A helical minibinder against D-ribose pyranase

The starting design is an 82-residue minibinder that lays two helices and their connecting loop across a surface, made mostly of loops, on D-ribose pyranase from Thermosipho africanus. Every structure and effect described here is computed, and none rests on a binding measurement.

Target sequence: MKKTGIFNSEISRVIAKLGHKDKIAIVDLGFPIPSHVERIDIVLDFGRPTFEEVLKVILKELEVEQVILAHESSKKFEQIIKENIPRVEFLKISHEELKKLTNDVVAVIRTGDVVPYSNAILVSGVIF

Starting design: SAAERRAARELYLRVREAIRHVLAHAEEYEERDLELYARLLRKPAADPLLEERYRREARELRREVLRALEEKRRRRRAREGQ

Computed backbone of the complex, before any changes:
């Protein structure tokens, strides 16, 4: 049994296969996930886990160089990301464009978050 | 406690808004999403921390999700059976 790192086996597997510039998405409860993209549903209940709880777990193993989010998202949501990934590059696009871009991610992780527009695409960086 | 009841109500109201959006845009969702939402709605449908009016509303909302799921399944089967 793992002592540290990402305990969820599905997420750990996805992180392990990401190369530079590959993308994964962390999405709220109501985000429409494309049918052909691998999805990891980790919803425990309405509101659980939150986006931030999942982000913190993923950041244990993933270097992130860019975060893509909807300009409809709140300033609080943006602040949550900045607090967890200092100096990360943001790209803000419309929510509709974000939905389209998720067709190109390696996997989508569905959270239980009920706050609207709590969705982001993480672009994998390098640790060199 | 009164704080716990307020928290349950506020959470349910956010959930209601989200599920109503899903129902209005059901074509964007997979059958397994609707299955998940129907399963999750069992909790507020029976939550003693919610007022009875909200529990009844959650049960009706769950029935609406199940109807949308049935319709999506019917359309899929029709496409596959042709």
């Amino acid at each position: 049994m793992k002592k540290t790192g990402i305990f969820n086996s599905e997420i750990s597997r996805v992180i392990a296969k990401l190369g530079h510039k590959d993308k994964i998405a962390i999405v709220d409860l109501g985000f429409p996930i494309p049918s052909h993209v691998e999805r990891i549903d980790i919803v425990l209940d309405f509101g659980r886990p939150t986006f931030e709880e999942v982000l913190k777990v993923i950041l244990k193993e993933l270097e992130v160089e860019q975060v893509i989010l909807a300009h409809e998202s709140s300033k609080k949501f943006e602040q949550i990301i900045k607090e967890n990934i200092p100096r990360v590059e943001f790209l803000k696009i419309s929510h509709e464009e974000l939905k389209k871009l998720t067709n190109d991610v390696v996997a989508v992780i569905r959270t239980g978050d009920v706050v609207p527009y709590s969705n982001a695409i993480l672009v994998s960086g390098v640790i060199f | 406690s009164a704080a716990e009841r307020r928290a349950a109500r506020e959470l349910y109201l956010r959930v209601r808004e989200a599920i109503r959006h899903v129902l209005a845009h059901a074509e964007e969702y997979e059958e397994r999403d609707l299955e998940l939402y129907a399963r999750l709605l069992r909790k507020p449908a029976a939550d003693p921390l919610l007022e009875e009016r909200y529990r009844r509303e959650a049960r009706e909302l769950r029935r609406e999700v199940l109807r949308a799921l049935e319709e999506k399944r019917r359309r899929r089967r029709a496409r596959e059976g042709q």

Binder residues L11, V15, L40, L41 and P44 gather around target F46, while L11 and R14 rest against target V114. The binder's Y29 and Y37 hydrogen-bond to the backbone of target G30 and L29, respectively. Salt bridges join E28 to target K99, D33 to target R39 and R110, and K43 to target D45. Binder R32 lies against target R39 despite their shared charge. Throughout, target residues are labelled as such, and all others belong to the binder. Each candidate derives from the parent, the best design so far.

The first candidate combines R32→D with D33→W and is predicted to bind far worse. It has no reliable modelled placement, so only the old contacts offer clues. An acid at position 32 might be expected to suit target R39, but tryptophan cannot replace the salt bridges from D33 to target R39 and R110, a plausible source of the loss.

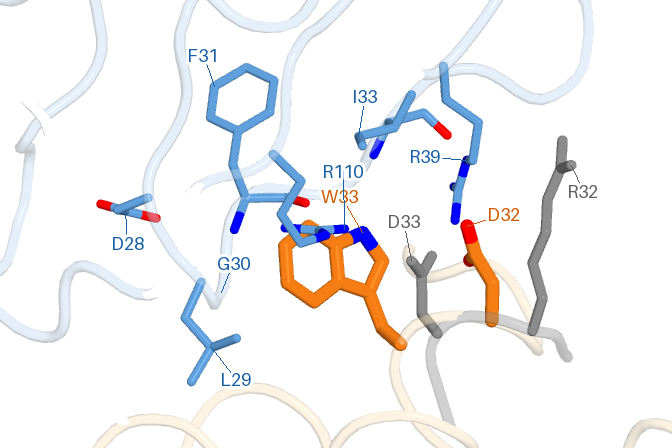
R32→D and D33→W are overlaid on the parent's pose near target R39 and R110, with old side chains gray, new ones orange and target residues blue. These views use one predicted model apiece and draw its polar contacts as dashes; the discussion ignores those that don't recur across predictions.

With R14→H and Y29→W, the modelled interaction gets much weaker. Histidine still meets target V114. In the loop, tryptophan covers target G30, F31 and P32 but lacks tyrosine's hydrogen bond to the target G30 backbone. The broader ring may be poor compensation for that bond, although contacts also shift along both helices.

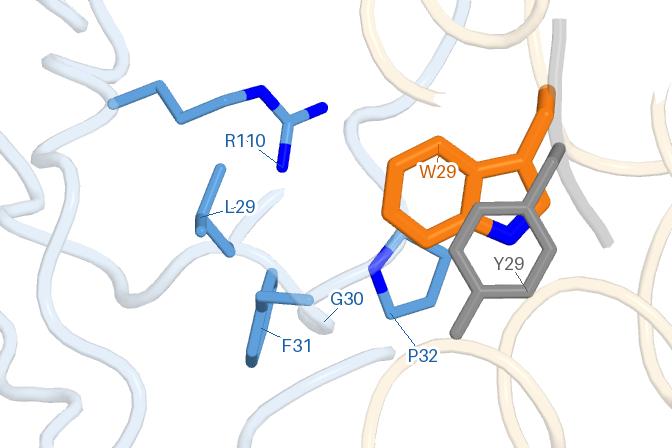
Y29→W is shown beside target G30, F31 and P32.

The candidate bearing L11→F and E30→D is predicted to bind better and becomes the parent. On the first helix, phenylalanine keeps leucine's contacts with target F46 and V114 and also reaches target G47. In the loop, glutamate merely leans on target S35, whereas the shorter aspartate hydrogen-bonds to it and forms a salt bridge with target R39. Nearby, R32 gains a hydrogen bond to the target S35 backbone, and L36 meets target R110. Either substitution, or both, could supply the gain.

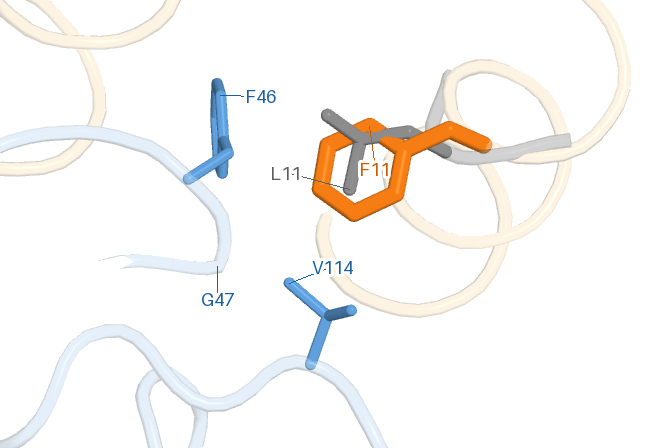
L11→F is shown with target F46, G47 and V114.

Introducing L36→F and R39→H on the second helix makes the modelled interaction much weaker. Leucine touches target V43 and R110, and phenylalanine adds target L29 and D41. However, D30 no longer rests on target R39, nor L40 on target D45. Binder position 39 has no lasting contact in either form, so the ring may be displacing its neighbours.

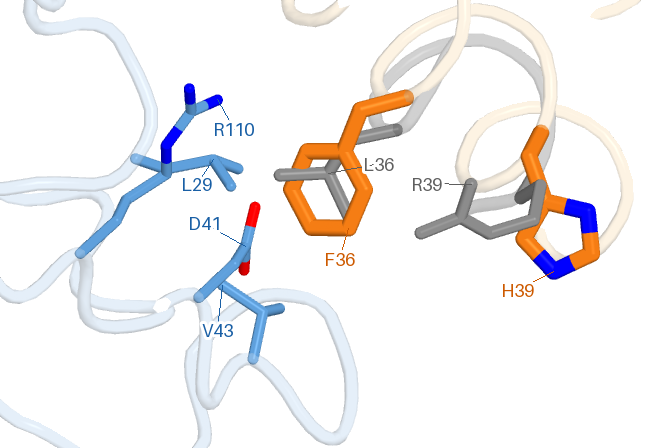
L36→F and R39→H are shown with target L29, D41, V43 and R110.

The pair A18→V and E35→R strengthens the modelled interaction, and both pass into the new parent. Alanine has no stable partner, but the branched valine reaches from the first helix to target V114, extending the nonpolar contact. Position 35 holds no steady contact before or after, and L36 loses touch with target R110. Valine is the likelier contributor, though it is not tested alone.

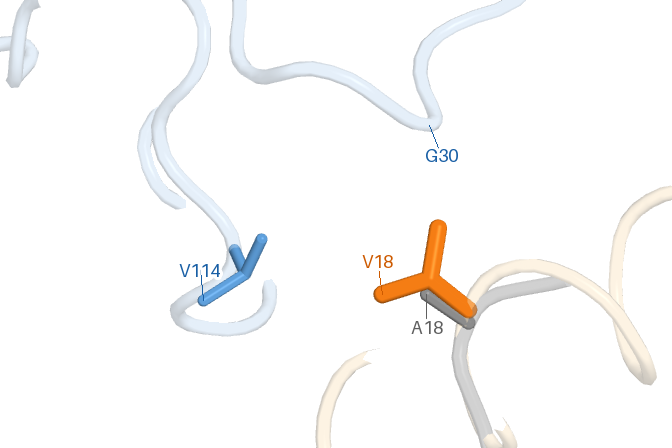
A18→V is shown near target G30 and V114.

A candidate with V18→A and E28→L is predicted to bind far worse. The return to alanine gives up the contact with target V114. At the end of the first helix, leucine still lies against target P32 but cannot pair with target K99 as glutamate does. The hydrogen bonds from D30 and R32 to target S35 also disappear, so several losses may add together.

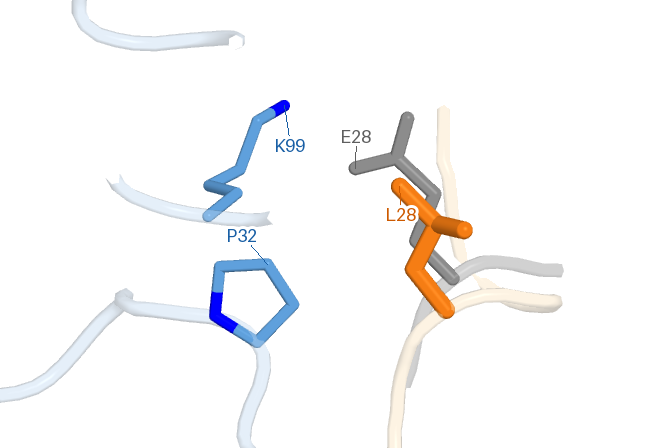
E28→L is shown with target P32 and K99.

Predicted binding falls steeply with D30→E and D33→L, and the binder finds no dependable position. In the parent, both aspartates pair with target R39, and D33 also with target R110. Glutamate preserves the charge at position 30, but leucine offers two arginines only hydrocarbon, which is probably the more disruptive change.

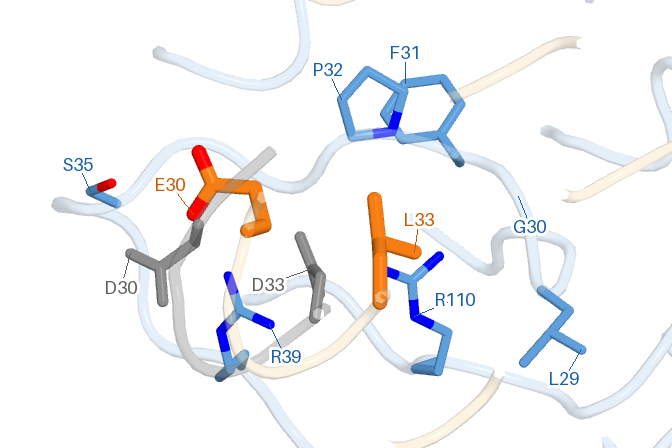
D30→E and D33→L are overlaid on the parent's pose near target S35, R39 and R110.

When V15→D accompanies Y29→D, the modelled interaction becomes much weaker and the binding geometry uncertain. The parent's valine touches target F46, and its tyrosine lies over target G30 and P32 while bonding to the backbone. Aspartate is costly to bury and too short to stand in for tyrosine, so it probably suits neither site.

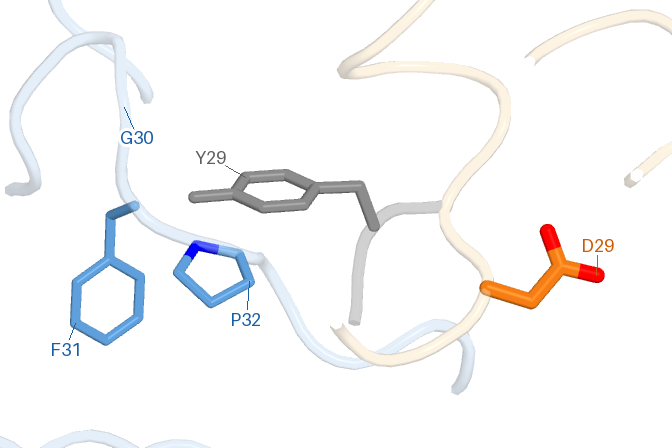
Y29→D is overlaid on the parent's pose beside target G30, F31 and P32.

The substitutions R14→E and R35→E leave predicted binding about the same, and the parent is retained. Glutamate at position 14 rests on target V114 as arginine does, and position 35 remains without a steady partner. Charge appears to matter little at either site. Unless the two effects cancel, this also supports V18 as the source of the earlier gain.

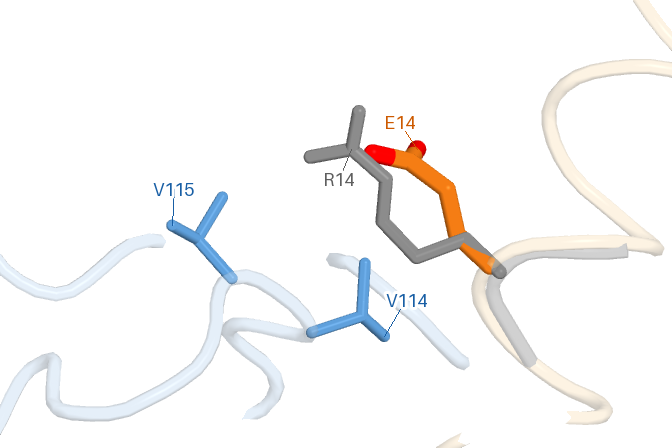
R14→E is shown with target V114 and V115.

Combining R32→E with L41→P gives a candidate predicted to bind far worse. No trustworthy arrangement emerges. Glutamate removes the like-charge pairing with target R39, but also the arginine that bonds to the target S35 backbone. Proline replaces a leucine touching target F46 and may distort the second helix, since it has no backbone amide hydrogen to donate.

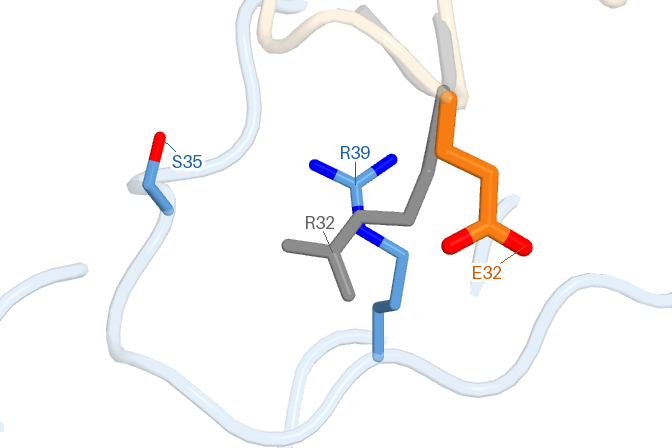
R32→E is overlaid on the parent's pose near target S35 and R39.

The modelled interaction weakens sharply with F11→Y and E28→A. Whereas phenylalanine engages target F46, G47 and V114, tyrosine only grazes the valine, perhaps because its hydroxyl fits poorly in this nonpolar patch. Alanine loses the salt bridge to target K99 and scarcely reaches target P32. Both hydrogen bonds to target S35 go as well.

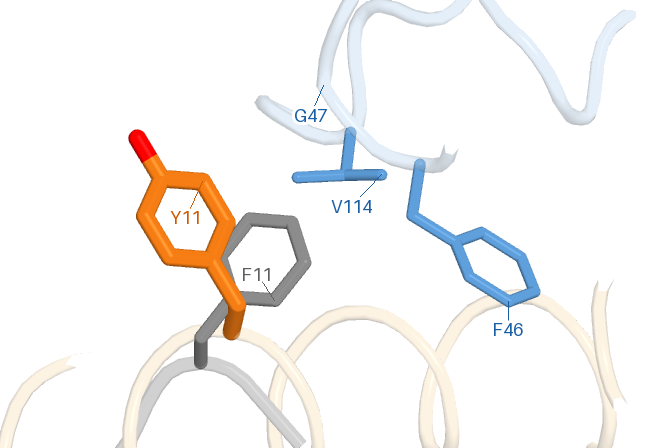
F11→Y is shown with target F46, G47 and V114.

A candidate carrying R14→M and L36→F is predicted to bind much worse. Methionine keeps target V114 and adds target V115, while phenylalanine spreads from target V43 to target L29, D41 and R110. In exchange, packing is lost between I19 and target F46, D30 and target R39, and L40 and target D45. The new contacts seem to come at the expense of the existing fit.

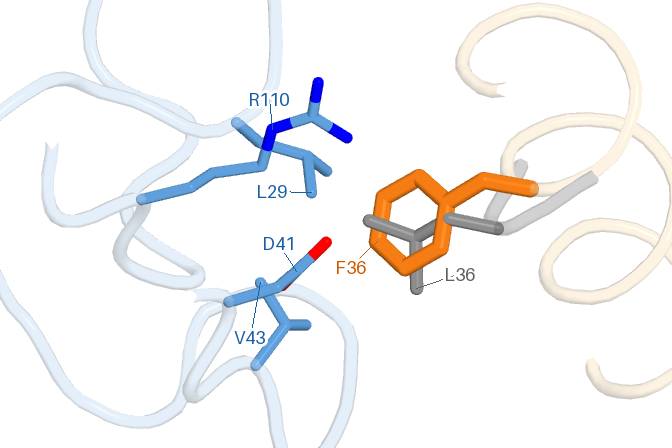
L36→F is shown among target L29, D41, V43 and R110.

With E28→P and L41→V, predicted binding is far poorer. Proline still touches target P32, and valine still touches target F46. The evident loss is the salt bridge to target K99, although both new residues also favor helices less than those they replace.

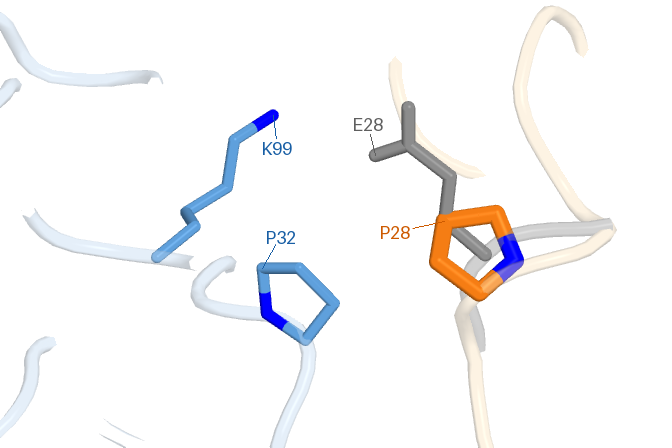
E28→P is shown beside target P32 and K99.

Together, D30→R and P44→A greatly weaken the modelled interaction and leave the binder's placement unresolved. Arginine puts a positive charge where aspartate pairs with target R39 and bonds to target S35, making repulsion a reasonable suspect. Alanine replaces a proline that lies against target F46, which may add to the cost.

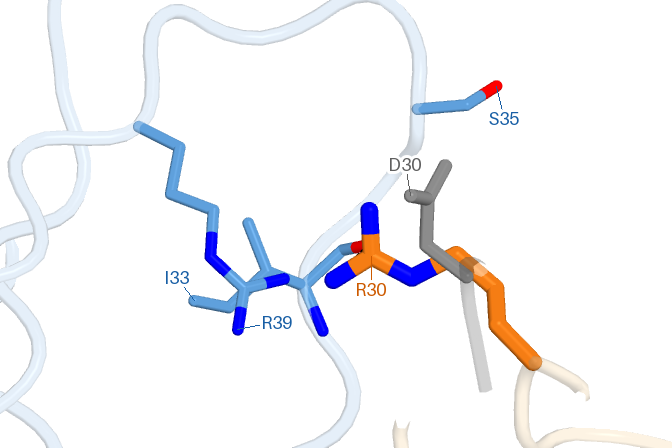
D30→R is overlaid on the parent's pose near target I33, S35 and R39.

The candidate with L36→F and R39→L is predicted to bind far worse. Binder position 39 gives up only a glancing contact with target V43. Phenylalanine keeps target V43 and adds target R110, but I19, D30 and L40 lose their packing against target F46, R39 and L29, respectively. L36→F has now fared badly with three different partners, which implicates its bulk without isolating it.

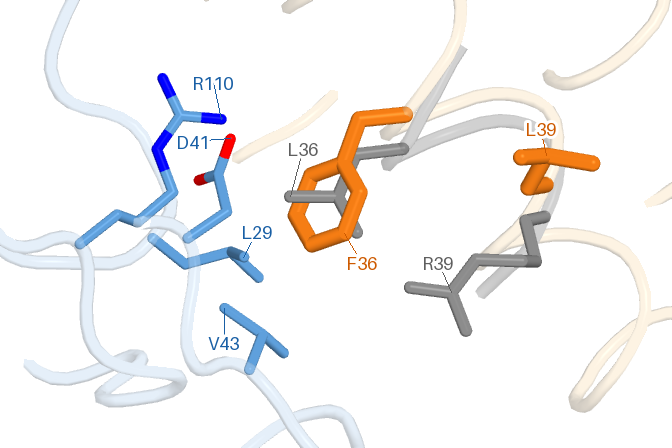
L36→F and R39→L are shown with target L29, D41, V43 and R110.

A much weaker modelled interaction follows R32→G and L40→F. Glycine relinquishes the contacts with target S35 and R39 and may loosen the start of the second helix. Phenylalanine keeps most of leucine's partners but trades target L29 for target L44. Meanwhile D30 loses its hydrogen bond to target S35, and D33 comes close to the similarly charged target D41.

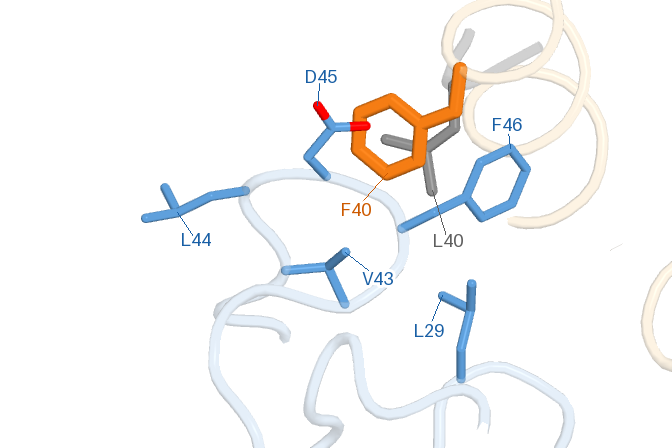
L40→F is shown with target L29, V43, L44, D45 and F46.

Pairing D30→E with L41→R makes predicted binding far worse. Glutamate retains the salt bridge to target R39, but neither it nor R32 hydrogen-bonds to target S35. Arginine at position 41 abandons leucine's contact with target F46. A new hydrogen bond from Y37 to target R110 apparently does not offset these losses.

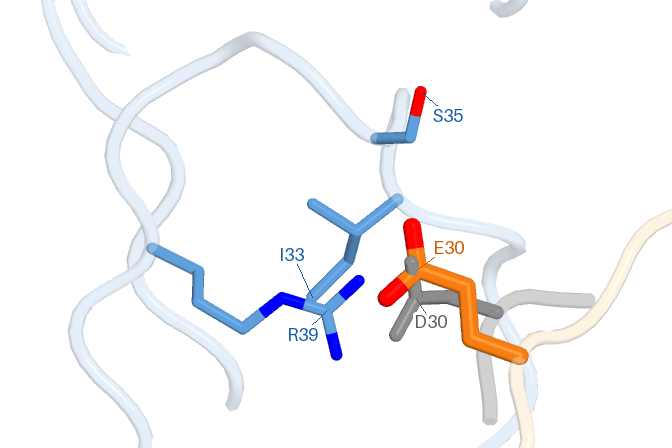
D30→E is shown near target I33, S35 and R39.

With Y29→H and R32→Q, the candidate is predicted to bind worse, though the drop is not a steep one. Histidine preserves the hydrogen bond to the target G30 backbone and the contact with target P32, which may limit the damage, but no longer packs against target G30. Glutamine meets target R39 without repulsion, yet both hydrogen bonds to target S35 are lost.

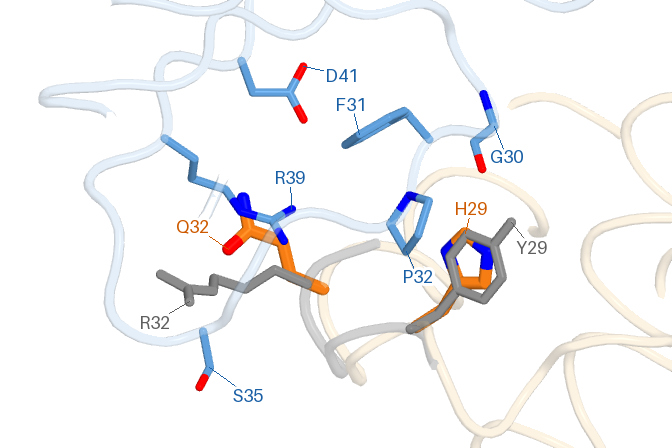
Y29→H and R32→Q are shown with target G30, P32, S35 and R39.

The best design overall carries L11→F, A18→V, E30→D and E35→R. It is predicted to bind better than the starting design, and its interface is modelled with confidence.

Final design: SAAERRAAREFYLRVREVIRHVLAHAEEYDERDLRLYARLLRKPAADPLLEERYRREARELRREVLRALEEKRRRRRAREGQ

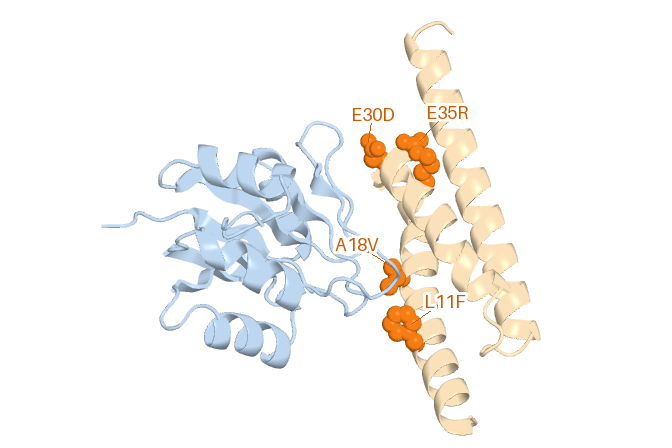
The whole final complex shows the target in pale blue and the binder in pale orange, with side chains that differ from the start as orange spheres.

Because substitutions come in pairs, the preferences of single positions remain inferences. Around target F46 and V114, the predictions favor a close-fitting nonpolar face: phenylalanine at binder position 11, supported by V15, V18, I19, L40, L41 and P44. Near target S35, R39 and R110, they favor short acids at binder positions 30 and 33, with an arginine at 32 that can reach the target backbone. They also favor glutamate at 28, opposite target K99, and a hydrogen-bonding ring at 29, where tyrosine fares best. Binder Y37 and K43 add polar contacts but are never varied, while positions 14 and 35 appear to accept either charge.

The predictions disfavor removing the acids at binder positions 28, 30 and 33, putting charge or a hydroxyl into the nonpolar face, introducing proline at 28 or 41, and enlarging L36 or L40 to phenylalanine. On this surface, a larger side chain appears useful where it adds contact while leaving the surrounding hydrogen bonds and salt bridges in place and the packing largely undisturbed.